Substitutions in a Nanobody Against a Virgibacillus Glyoxalase-Superfamily Protein

Target, a glyoxalase/bleomycin resistance protein/dioxygenase superfamily protein from Virgibacillus: MAFYYEKLDHVQLTAPKDEEQTAKAIYVHVLGFKEMNKPENLQKNGGIWLQSGDVHIHICVEEPFVPARKAHPAIYVKHLDELKQYLQDHDVAYLEDERWPNYKRFYVSDPFGNRLEFLEKS
Starting nanobody, the first template, numbered sequentially along the chain: DVQLQESGGGLVQAGGSLRLSCAASGSLFSFDAVGWWRQAPGKEREFVARIISNGSKFLADSVKGRFTISIDSAENTLALQMNRLKPEDTAVYYCFAERGTKYWGQGTQVTVSS

Predicted starting complex, target first:
């Protein structure tokens, strides 16, 4: 074929308008993502772009805001047990799930109700 | 149509405590998020704390370890317990609730003297 899918470039999640500082409080100051510059023509739309290594998350404004119910990204994490301890140390709630054989995983909610899944092969 | 009423603000010395309350005309559990923002003179309104519908709580980095947010389901009130207050915490505190858009209370003044 003359084309191929290379990688997932980013995941878009939504938030209410004027919540960029709320997003930073969790994604930047706790989860350790870096805020990235948006192209100038997109800055008026609000939201925030986040990166950690190859993991890119775009928080985009949705108005009226409706929280996602099931759709979510899953982020593969090296040293997942260290992340779990880190989240405990920062009083971030998580929900473990052991139903997938040969994987460790847990879920975290962001301030807008977005679900984040973190996983690692056992 | 959504009415929010804050109470519990006042003047307190640094290191002291205050408890803010917010009464709502409808069930607090009908919203996607409820919580508190604050605005100091000459500054933008800033996020303080929130509870989302699954019970998860989120606090701004500047208040972690000092502030606690909770809901009293029996009284249908939202509370913000503020401990070890600093002069930097001086602001008008607004209760908010969110479903599609944000609904705001009128605000309650908190003044922390050094």
């Amino acid at each position: 074929m003359a084309f191929y899918y290379e990688k997932l470039d980013h995941v878009q999640l939504t938030a209410p308008k004027d919540e960029e500082q709320t997003a930073k409080a969790i994604y930047v100051h706790v989860l350790g993502f870096k805020e990235m510059n948006k192209p100038e023509n997109l800055q008026k739309n609000g939201g925030i772009w986040l990166q950690s290594g190859d993991v890119h998350i775009h928080i985009c404004v949705e108005e009226p805001f409706v929280p996602a119910r099931k759709a979510h990204p899953a982020i593969y994490v090296k040293h997942l047990d260290e992340l779990k301890q880190y989240l405990q140390d920062h009083d971030v709630a998580y929900l473990e799930d052991e139903r997938w054989p040969n994987y460790k995983r847990f879920y975290v909610s962001d301030p807008f109700g977005n679900r984040l899944e973190f996983l690692e092969k056992s | 149509d959504v009415q929010l009423q804050e109470s519990g603000g006042g003047l307190v010395q640094a290191g002291g405590s205050l408890r803010l309350s917010c009464a709502a005309s409808g069930s607090l559990f009908s919203f996607d998020a409820v919580g508190w923002w604050r605005q100091a003179p000459g500054k933008e309104r800033e996020f303080v704390a929130r509870i989302i519908s699954n019970g998860s709580k989120f606090l701004a980095d500047s208040v972690k370890g000092r502030f606690t947010i909770s809901i009293d389901s029996a009284e249908n009130t939202l509370a913000l317990q503020m401990n070890r207050l600093k002069p930097e915490d001086t602001a008008v505190y607004y209760c908010f609730a969110e479903r599609g858009t944000k609904y705001w209370g009128q605000g309650t003044q908190v003044t922390v003297s050094s």
The structures and binding effects described here are plausible, but all of them are computed predictions, not measurements.

1. What happens when Gly100, in the binder's CDR3, becomes proline, the substitution G100P? Glycine has no side chain; proline brings a ring that also stiffens the chain. Result: G100P is predicted to bind far worse, and the template stays as it is. In the template, the backbone of Gly100 hydrogen-bonds with the backbone of target Phe65. The mutant has no dependable modelled placement on the target, so that bond can no longer be counted on. The added bulk is a likely reason.

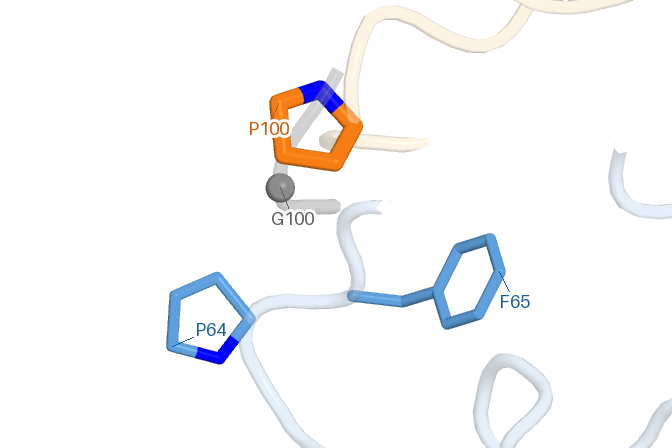
Close-up of G100P, with the old side chain in gray, the new one in orange and target residues Pro64 and Phe65 in blue. Here and below, any dashes link polar atoms that lie close in one sampled model; the text counts only contacts that most of the models share.

2. Can two substitutions away from the contact surface matter? F29S in CDR1 trades a large aromatic side chain for a small polar one, while R99D in CDR3 turns a positive charge negative. Result: the pair F29S/R99D is computed to be highly unfavorable, and the template is retained. Neither Phe29 nor Arg99 of the binder has a steady contact with the target, yet the mutant's predicted position on the target becomes unreliable. The contacts do not explain this, and because the two changes arrive together, neither can be singled out.

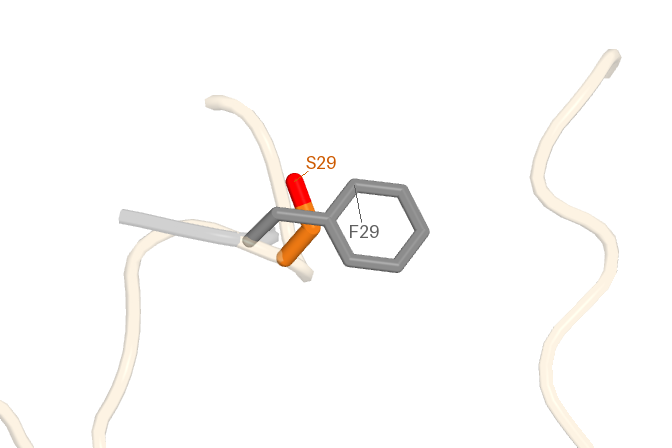
Close-up of F29S, with no target residue close enough to be drawn.

3. How does CDR1 respond to S30G/D32N? The first substitution removes a small polar side chain; the second replaces a negative charge with a neutral amide of nearly the same size. Result: the double mutant ranks higher in the predictions and becomes the new template. Binder residue 32 packs against target Pro67 both before and after, and residue 30 has no steady target contact in either form. Elsewhere, Arg50 of the binder loses its side-chain hydrogen bond to the backbone of target Pro111, while binder Glu98 no longer sits close to the like-charged target Glu19. Relief of that repulsion may help, but the two substitutions are not separated.

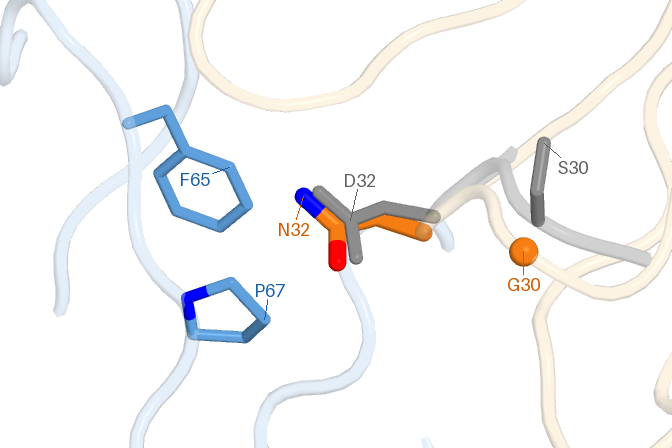
Close-up of S30G/D32N, with target residues Phe65 and Pro67 drawn.

4. What does a single hydroxyl group do at position 29 of CDR1? The substitution is F29Y, which preserves the aromatic ring and adds some polarity. Result: F29Y is predicted to be neutral, ranking about level with the template, so it is not carried forward here. Phe29 has no steady contact with the target, and neither does Tyr29. The similar size and shared aromatic character of the two side chains probably account for the small effect.

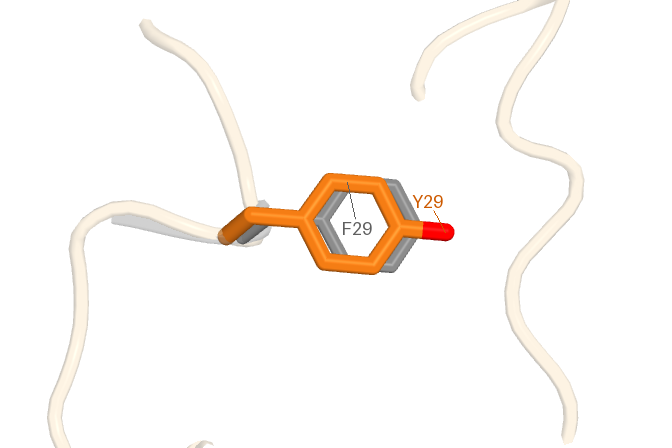
Close-up of F29Y, with no target residue close enough to be drawn.

5. What if three substitutions are combined as F29Y/N32D/E98I? Tyrosine returns at position 29, Asp32 is restored in CDR1, and a charged glutamate in CDR3 becomes a greasy isoleucine. Result: the triple mutant is predicted to bind better, and it replaces the template, with Gly30 still in place. Position 29 remains without a steady target contact. Residue 32 still packs on target Pro67, and residue 98 still packs on target Pro16. A nonpolar side chain may suit that proline better than a charged one, although this mutant does not isolate E98I from its companions.

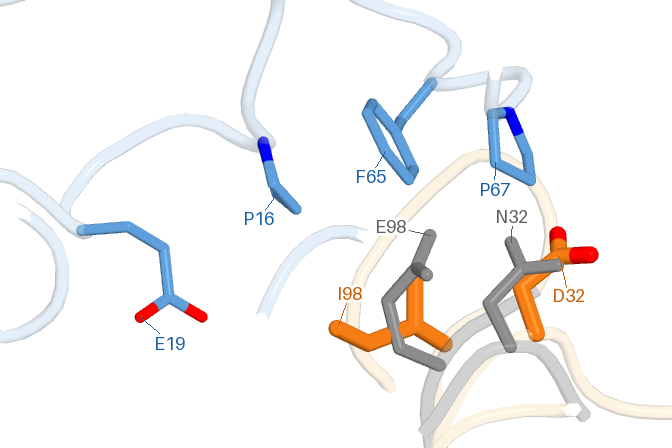
Close-up of N32D/E98I, with target residues Pro16, Glu19, Phe65 and Pro67 drawn.

6. Does the template accept D32N/F58L? In CDR1 the negative charge is again exchanged for an amide; in CDR2 a flat aromatic ring gives way to a smaller, branched aliphatic side chain. Result: this double mutant ranks far lower, and the template does not change. In the template, Asp32 packs on target Pro67, while Phe58 packs on target Ser109, Asp110 and Pro111. With both substitutions present, neither set of contacts can be modelled with confidence. Loss of the aromatic ring is a plausible cause, but this mutant alone cannot assign the blame.

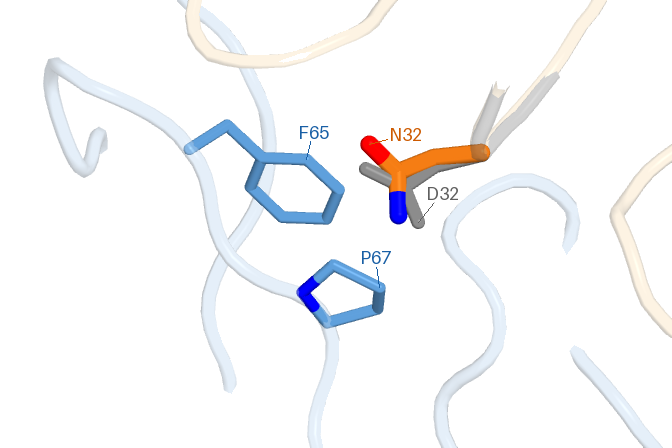
Close-up of D32N laid onto the earlier design's pose, with target residues Phe65 and Pro67 drawn.

7. Could position 100 in CDR3 take a small, negatively charged side chain? The substitution is G100D. Result: G100D is predicted to be severely damaging, and the template is kept. Gly100 pairs through its backbone with the backbone of target Phe65, and the model finds no secure arrangement in which Asp100 does the same. As with proline, a side chain has been added where there was none, so size may be the problem; the new charge could add to it.

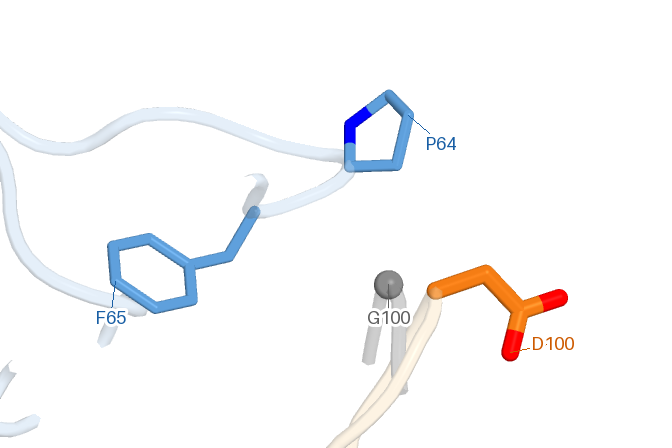
Close-up of G100D laid onto the earlier design's pose, with target residues Pro64 and Phe65 drawn.

8. Would a large aromatic side chain at the same position find something to pack against? G100F puts this to the test. Result: the mutant is computed to be strongly unfavorable, leaving the template as before. Whatever new packing phenylalanine might offer, the predicted complex loses its well-defined placement, and with it the backbone pairing between binder residue 100 and target Phe65. The bulk of the ring is the simplest explanation.

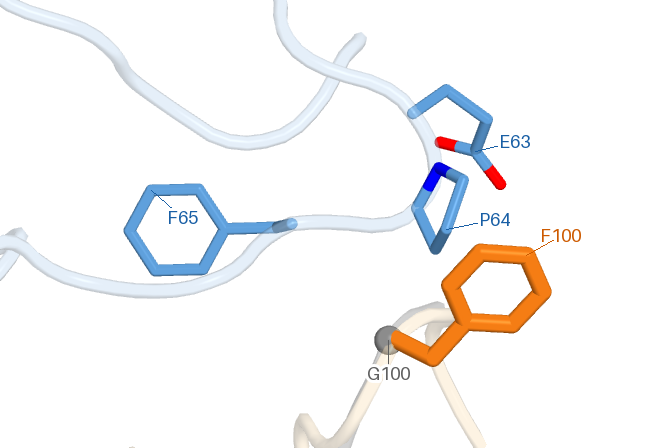
Close-up of G100F laid onto the earlier design's pose, with target residues Glu63, Pro64 and Phe65 drawn.

9. Is there room for a bigger side chain at position 32 of CDR1? D32Y replaces a compact acid with a large aromatic residue. Result: D32Y is predicted to bind far worse, so Asp32 stays in the template. Asp32 packs on target Pro67, and Asn32 made the same contact in an earlier template. Tyr32 yields no reliable binding arrangement. Since aspartate and asparagine are alike in size, the much larger tyrosine probably fails because of its bulk rather than the missing charge.

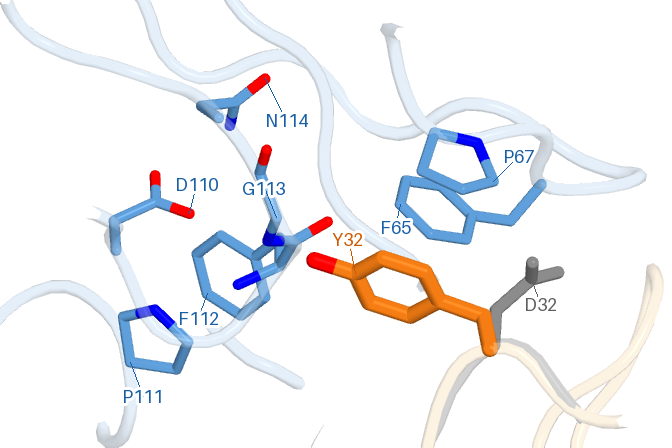
Close-up of D32Y laid onto the earlier design's pose, with target residues Phe65, Pro67, Asp110, Pro111, Phe112, Gly113 and Asn114 drawn.

10. What is the effect of the smallest possible step up from glycine? G100A adds just one methyl group in CDR3. Result: even so, G100A ranks far lower, and the template is unchanged. The backbone hydrogen bond between Gly100 and target Phe65 is once more without a trustworthy counterpart in the mutant. Alanine is neither charged nor large, which strengthens the inference that this position has little tolerance for any side chain at all.

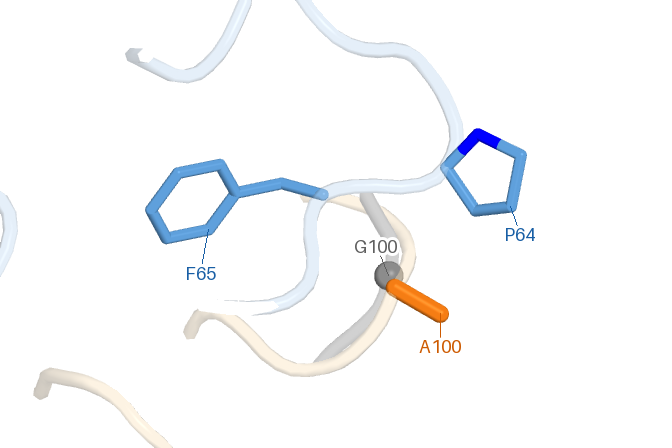
Close-up of G100A laid onto the earlier design's pose, with target residues Pro64 and Phe65 drawn.

11. And a branched, greasy side chain at position 100? The substitution is G100I. Result: G100I is predicted to be highly damaging, and glycine remains in the template. Here too, the backbone pairing with target Phe65 is not recovered in any well-supported model. Isoleucine's nonpolar character does not compensate, which again fits a limit set by size.

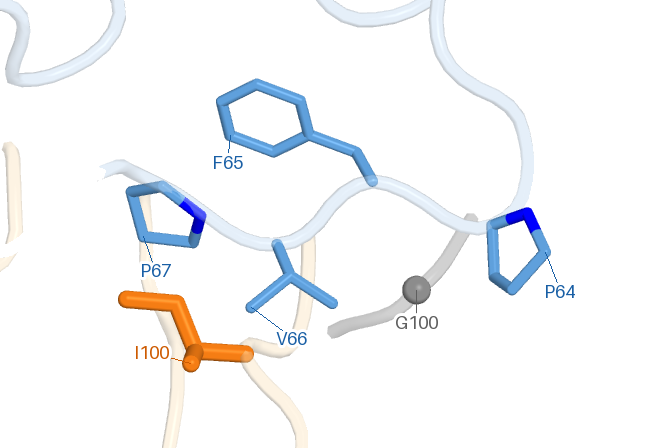
Close-up of G100I laid onto the earlier design's pose, with target residues Pro64, Phe65, Val66 and Pro67 drawn.

12. How do two neighboring changes in CDR2 fare, S56R/F58I? One swaps a small polar residue for a long, positively charged one; the other swaps an aromatic ring for a branched aliphatic chain. Result: the double mutant is computed to be very unfavorable, and the template holds. Ser56 has only a marginal contact with target Ser109, whereas Phe58 packs on target Ser109, Asp110 and Pro111. The larger loss is therefore probably at position 58, but the pair does not prove it.

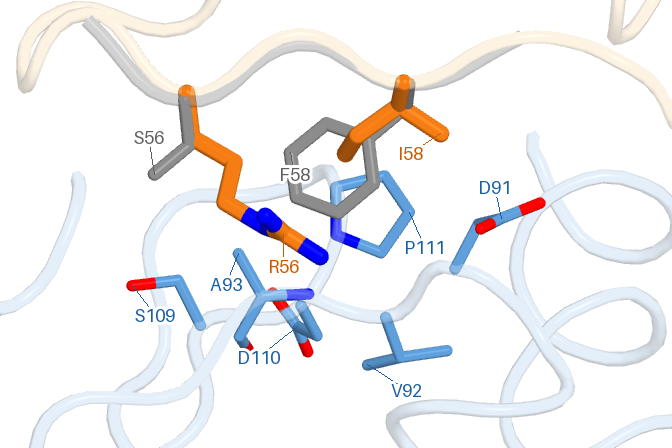
Close-up of S56R/F58I laid onto the earlier design's pose, with target residues Asp91, Val92, Ala93, Ser109, Asp110 and Pro111 drawn.

13. Does the shape of a greasy side chain matter at position 98 of CDR3? I98L keeps the size and nonpolar character but moves the branch point. Result: I98L is predicted to be advantageous and is carried forward as the new template. Ile98 packs on target Pro16; Leu98 does so too, and adds packing on target Phe65. That extra nonpolar contact is a reasonable explanation, and this time a single substitution accounts for the whole change.

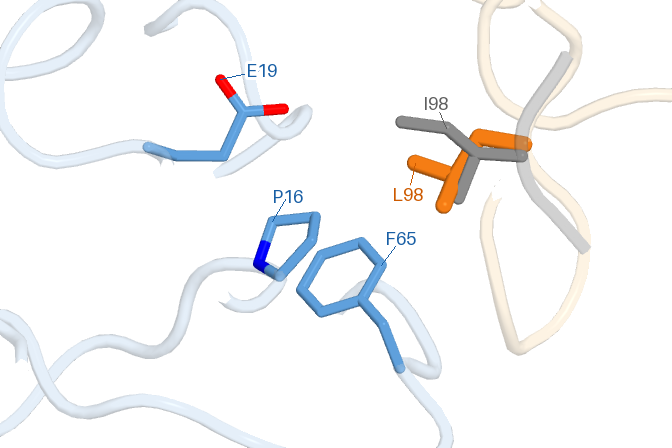
Close-up of I98L, with target residues Pro16, Glu19 and Phe65 drawn.

14. Can a long, flexible, nonpolar side chain stand in for the aromatic ring at position 58 of CDR2? The substitution is F58M. Result: F58M is predicted to bind far worse, and the template keeps Phe58. The phenylalanine packs on target Ser109, Asp110 and Pro111, but the methionine mutant has no firmly predicted bound state. Nonpolar character alone does not appear sufficient here; the aromatic ring seems to matter.

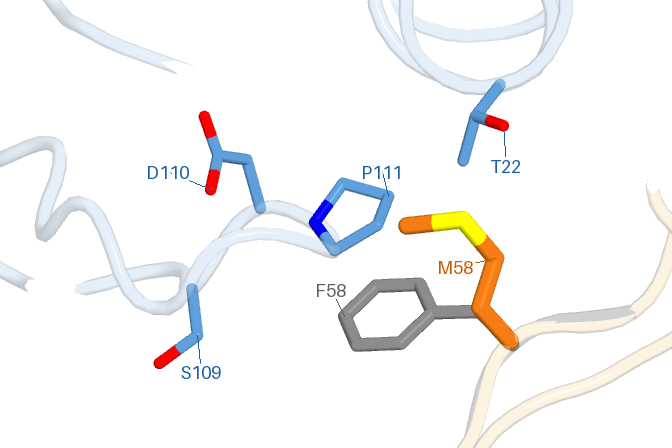
Close-up of F58M laid onto the earlier design's pose, with target residues Thr22, Ser109, Asp110 and Pro111 drawn.

15. What becomes of I52V/F58I/K102W? CDR2 receives a slightly smaller aliphatic residue and loses an aromatic one, while CDR3 exchanges a positive charge for a large, neutral ring system. Result: the triple mutant ranks far lower, and none of it enters the template. Ile52 packs on target Pro111, and Phe58 on Ser109, Asp110 and Pro111. Lys102 forms a salt bridge with target Glu19, packs on it, and hydrogen-bonds through its side chain to the backbone of target Lys17. Tryptophan cannot replace that positive charge, a likely cost, but the three effects remain entangled.

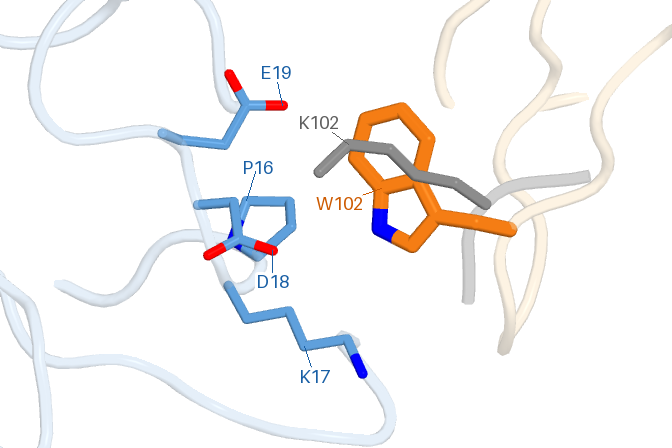
Close-up of K102W laid onto the earlier design's pose, with target residues Pro16, Lys17, Asp18 and Glu19 drawn.

16. What does leucine do at position 58 when nothing else changes? This is F58L by itself. Result: F58L is computed to be strongly unfavorable, so the template stands. The packing of Phe58 on target Ser109, Asp110 and Pro111 has no dependable replacement in the mutant. Losing the aromatic ring is again the likely reason, and this substitution alone is enough to produce a large predicted loss.

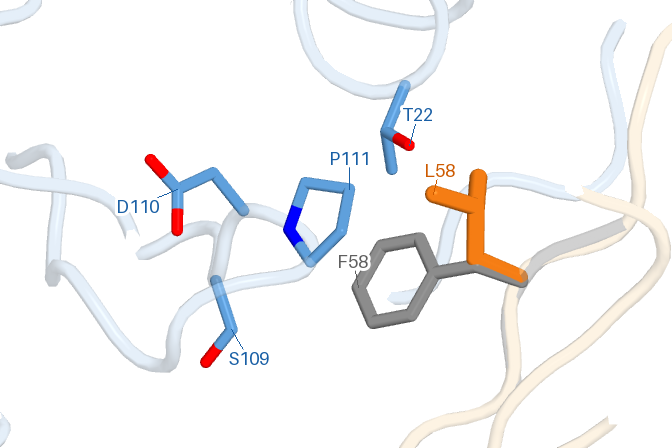
Close-up of F58L laid onto the earlier design's pose, with target residues Thr22, Ser109, Asp110 and Pro111 drawn.

17. Might a polar side chain suit position 58, given the mixed character of CDR2? F58N introduces a small amide. Result: F58N is predicted to be severely damaging, and Phe58 persists in the template. The ring's contacts with target Ser109, Asp110 and Pro111 are not matched by any convincing model of the asparagine mutant. Asparagine is smaller, polar and not aromatic, so it probably gives up most of the packing.

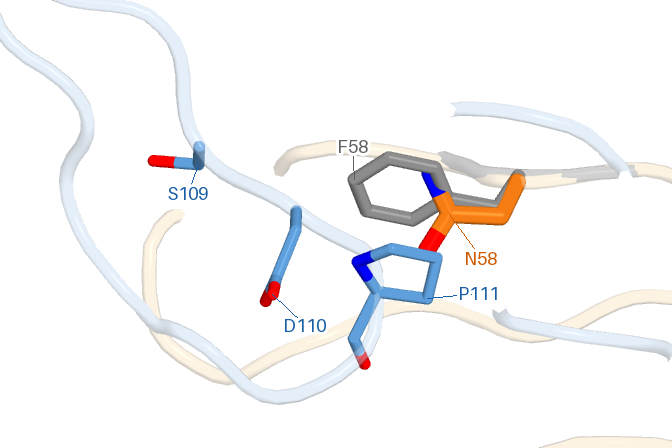
Close-up of F58N laid onto the earlier design's pose, with target residues Ser109, Asp110 and Pro111 drawn.

18. How does CDR2 cope with I52E/S56Q/F58V? A greasy residue becomes negatively charged, a small polar one grows longer, and an aromatic one shrinks to a branched aliphatic. Result: the triple mutant is predicted to bind far worse, and the template is untouched. Ile52 packs on target Pro111, Ser56 only grazes Ser109, and Phe58 packs on Ser109, Asp110 and Pro111. Placing a charge against a proline and removing the ring are both plausible costs, but their shares cannot be separated.

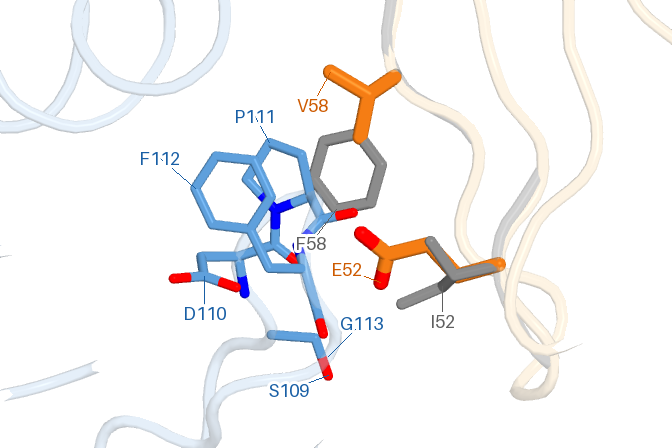
Close-up of I52E/F58V laid onto the earlier design's pose, with target residues Ser109, Asp110, Pro111, Phe112 and Gly113 drawn.

19. What does proline do at position 56 of CDR2? S56P replaces a small, flexible polar residue with a rigid ring. Result: S56P ranks lower, a plain loss rather than a large one, and the template is not updated. Both Ser56 and Pro56 make only a slight contact with target Ser109, so the contacts do not explain the drop. Proline's stiffening of the loop is one possibility.

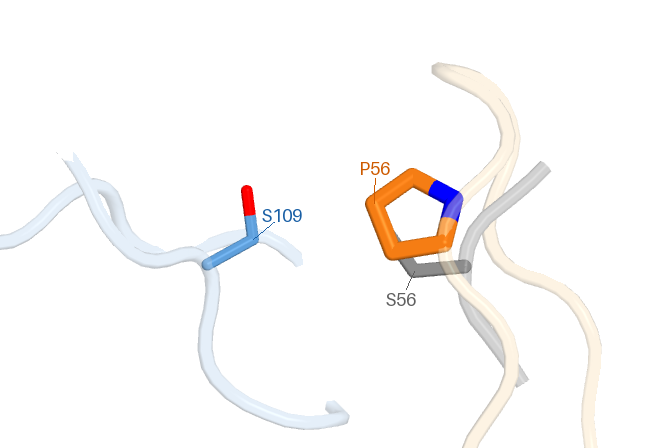
Close-up of S56P, with target residue Ser109 drawn.

The overall best design is the I98L mutant. It differs from the starting nanobody by F29Y/S30G/E98L and is predicted to bind far better.
Final nanobody: DVQLQESGGGLVQAGGSLRLSCAASGSLYGFDAVGWWRQAPGKEREFVARIISNGSKFLADSVKGRFTISIDSAENTLALQMNRLKPEDTAVYYCFALRGTKYWGQGTQVTVSS

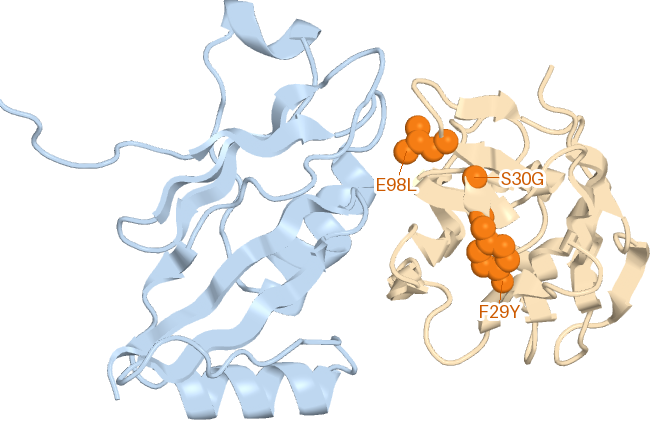
The whole final complex, with the target in pale blue, the binder in pale orange and the side chains that differ from the start shown as orange spheres.

What does this target want from a binder? The predictions favor glycine at position 100, where its backbone pairs with target Phe65; all five replacements, from alanine to phenylalanine, fail badly. They also favor phenylalanine at position 58, against target Ser109, Asp110 and Pro111. Leucine, methionine and asparagine each fail there alone, while isoleucine and valine appear only in failing combinations.

At position 98, a nonpolar side chain looks best, with leucine ahead of isoleucine beside target Pro16 and Phe65. Position 32 favors something compact near target Pro67: aspartate and asparagine both occur in successful templates, but tyrosine does not fit. Position 29 accepts phenylalanine or tyrosine equally well.

Positive charge appears useful opposite target Glu19, where Arg50 and Lys102 form salt bridges, although Arg50 is never varied and Lys102 changes only alongside other residues. Asn54 and Thr101, which hydrogen-bond to target Ser109 and Glu63, are also untested. The predictions advise against adding any side chain at position 100, giving up the ring at 58, or placing proline at 56. Whether the final design truly binds remains unknown.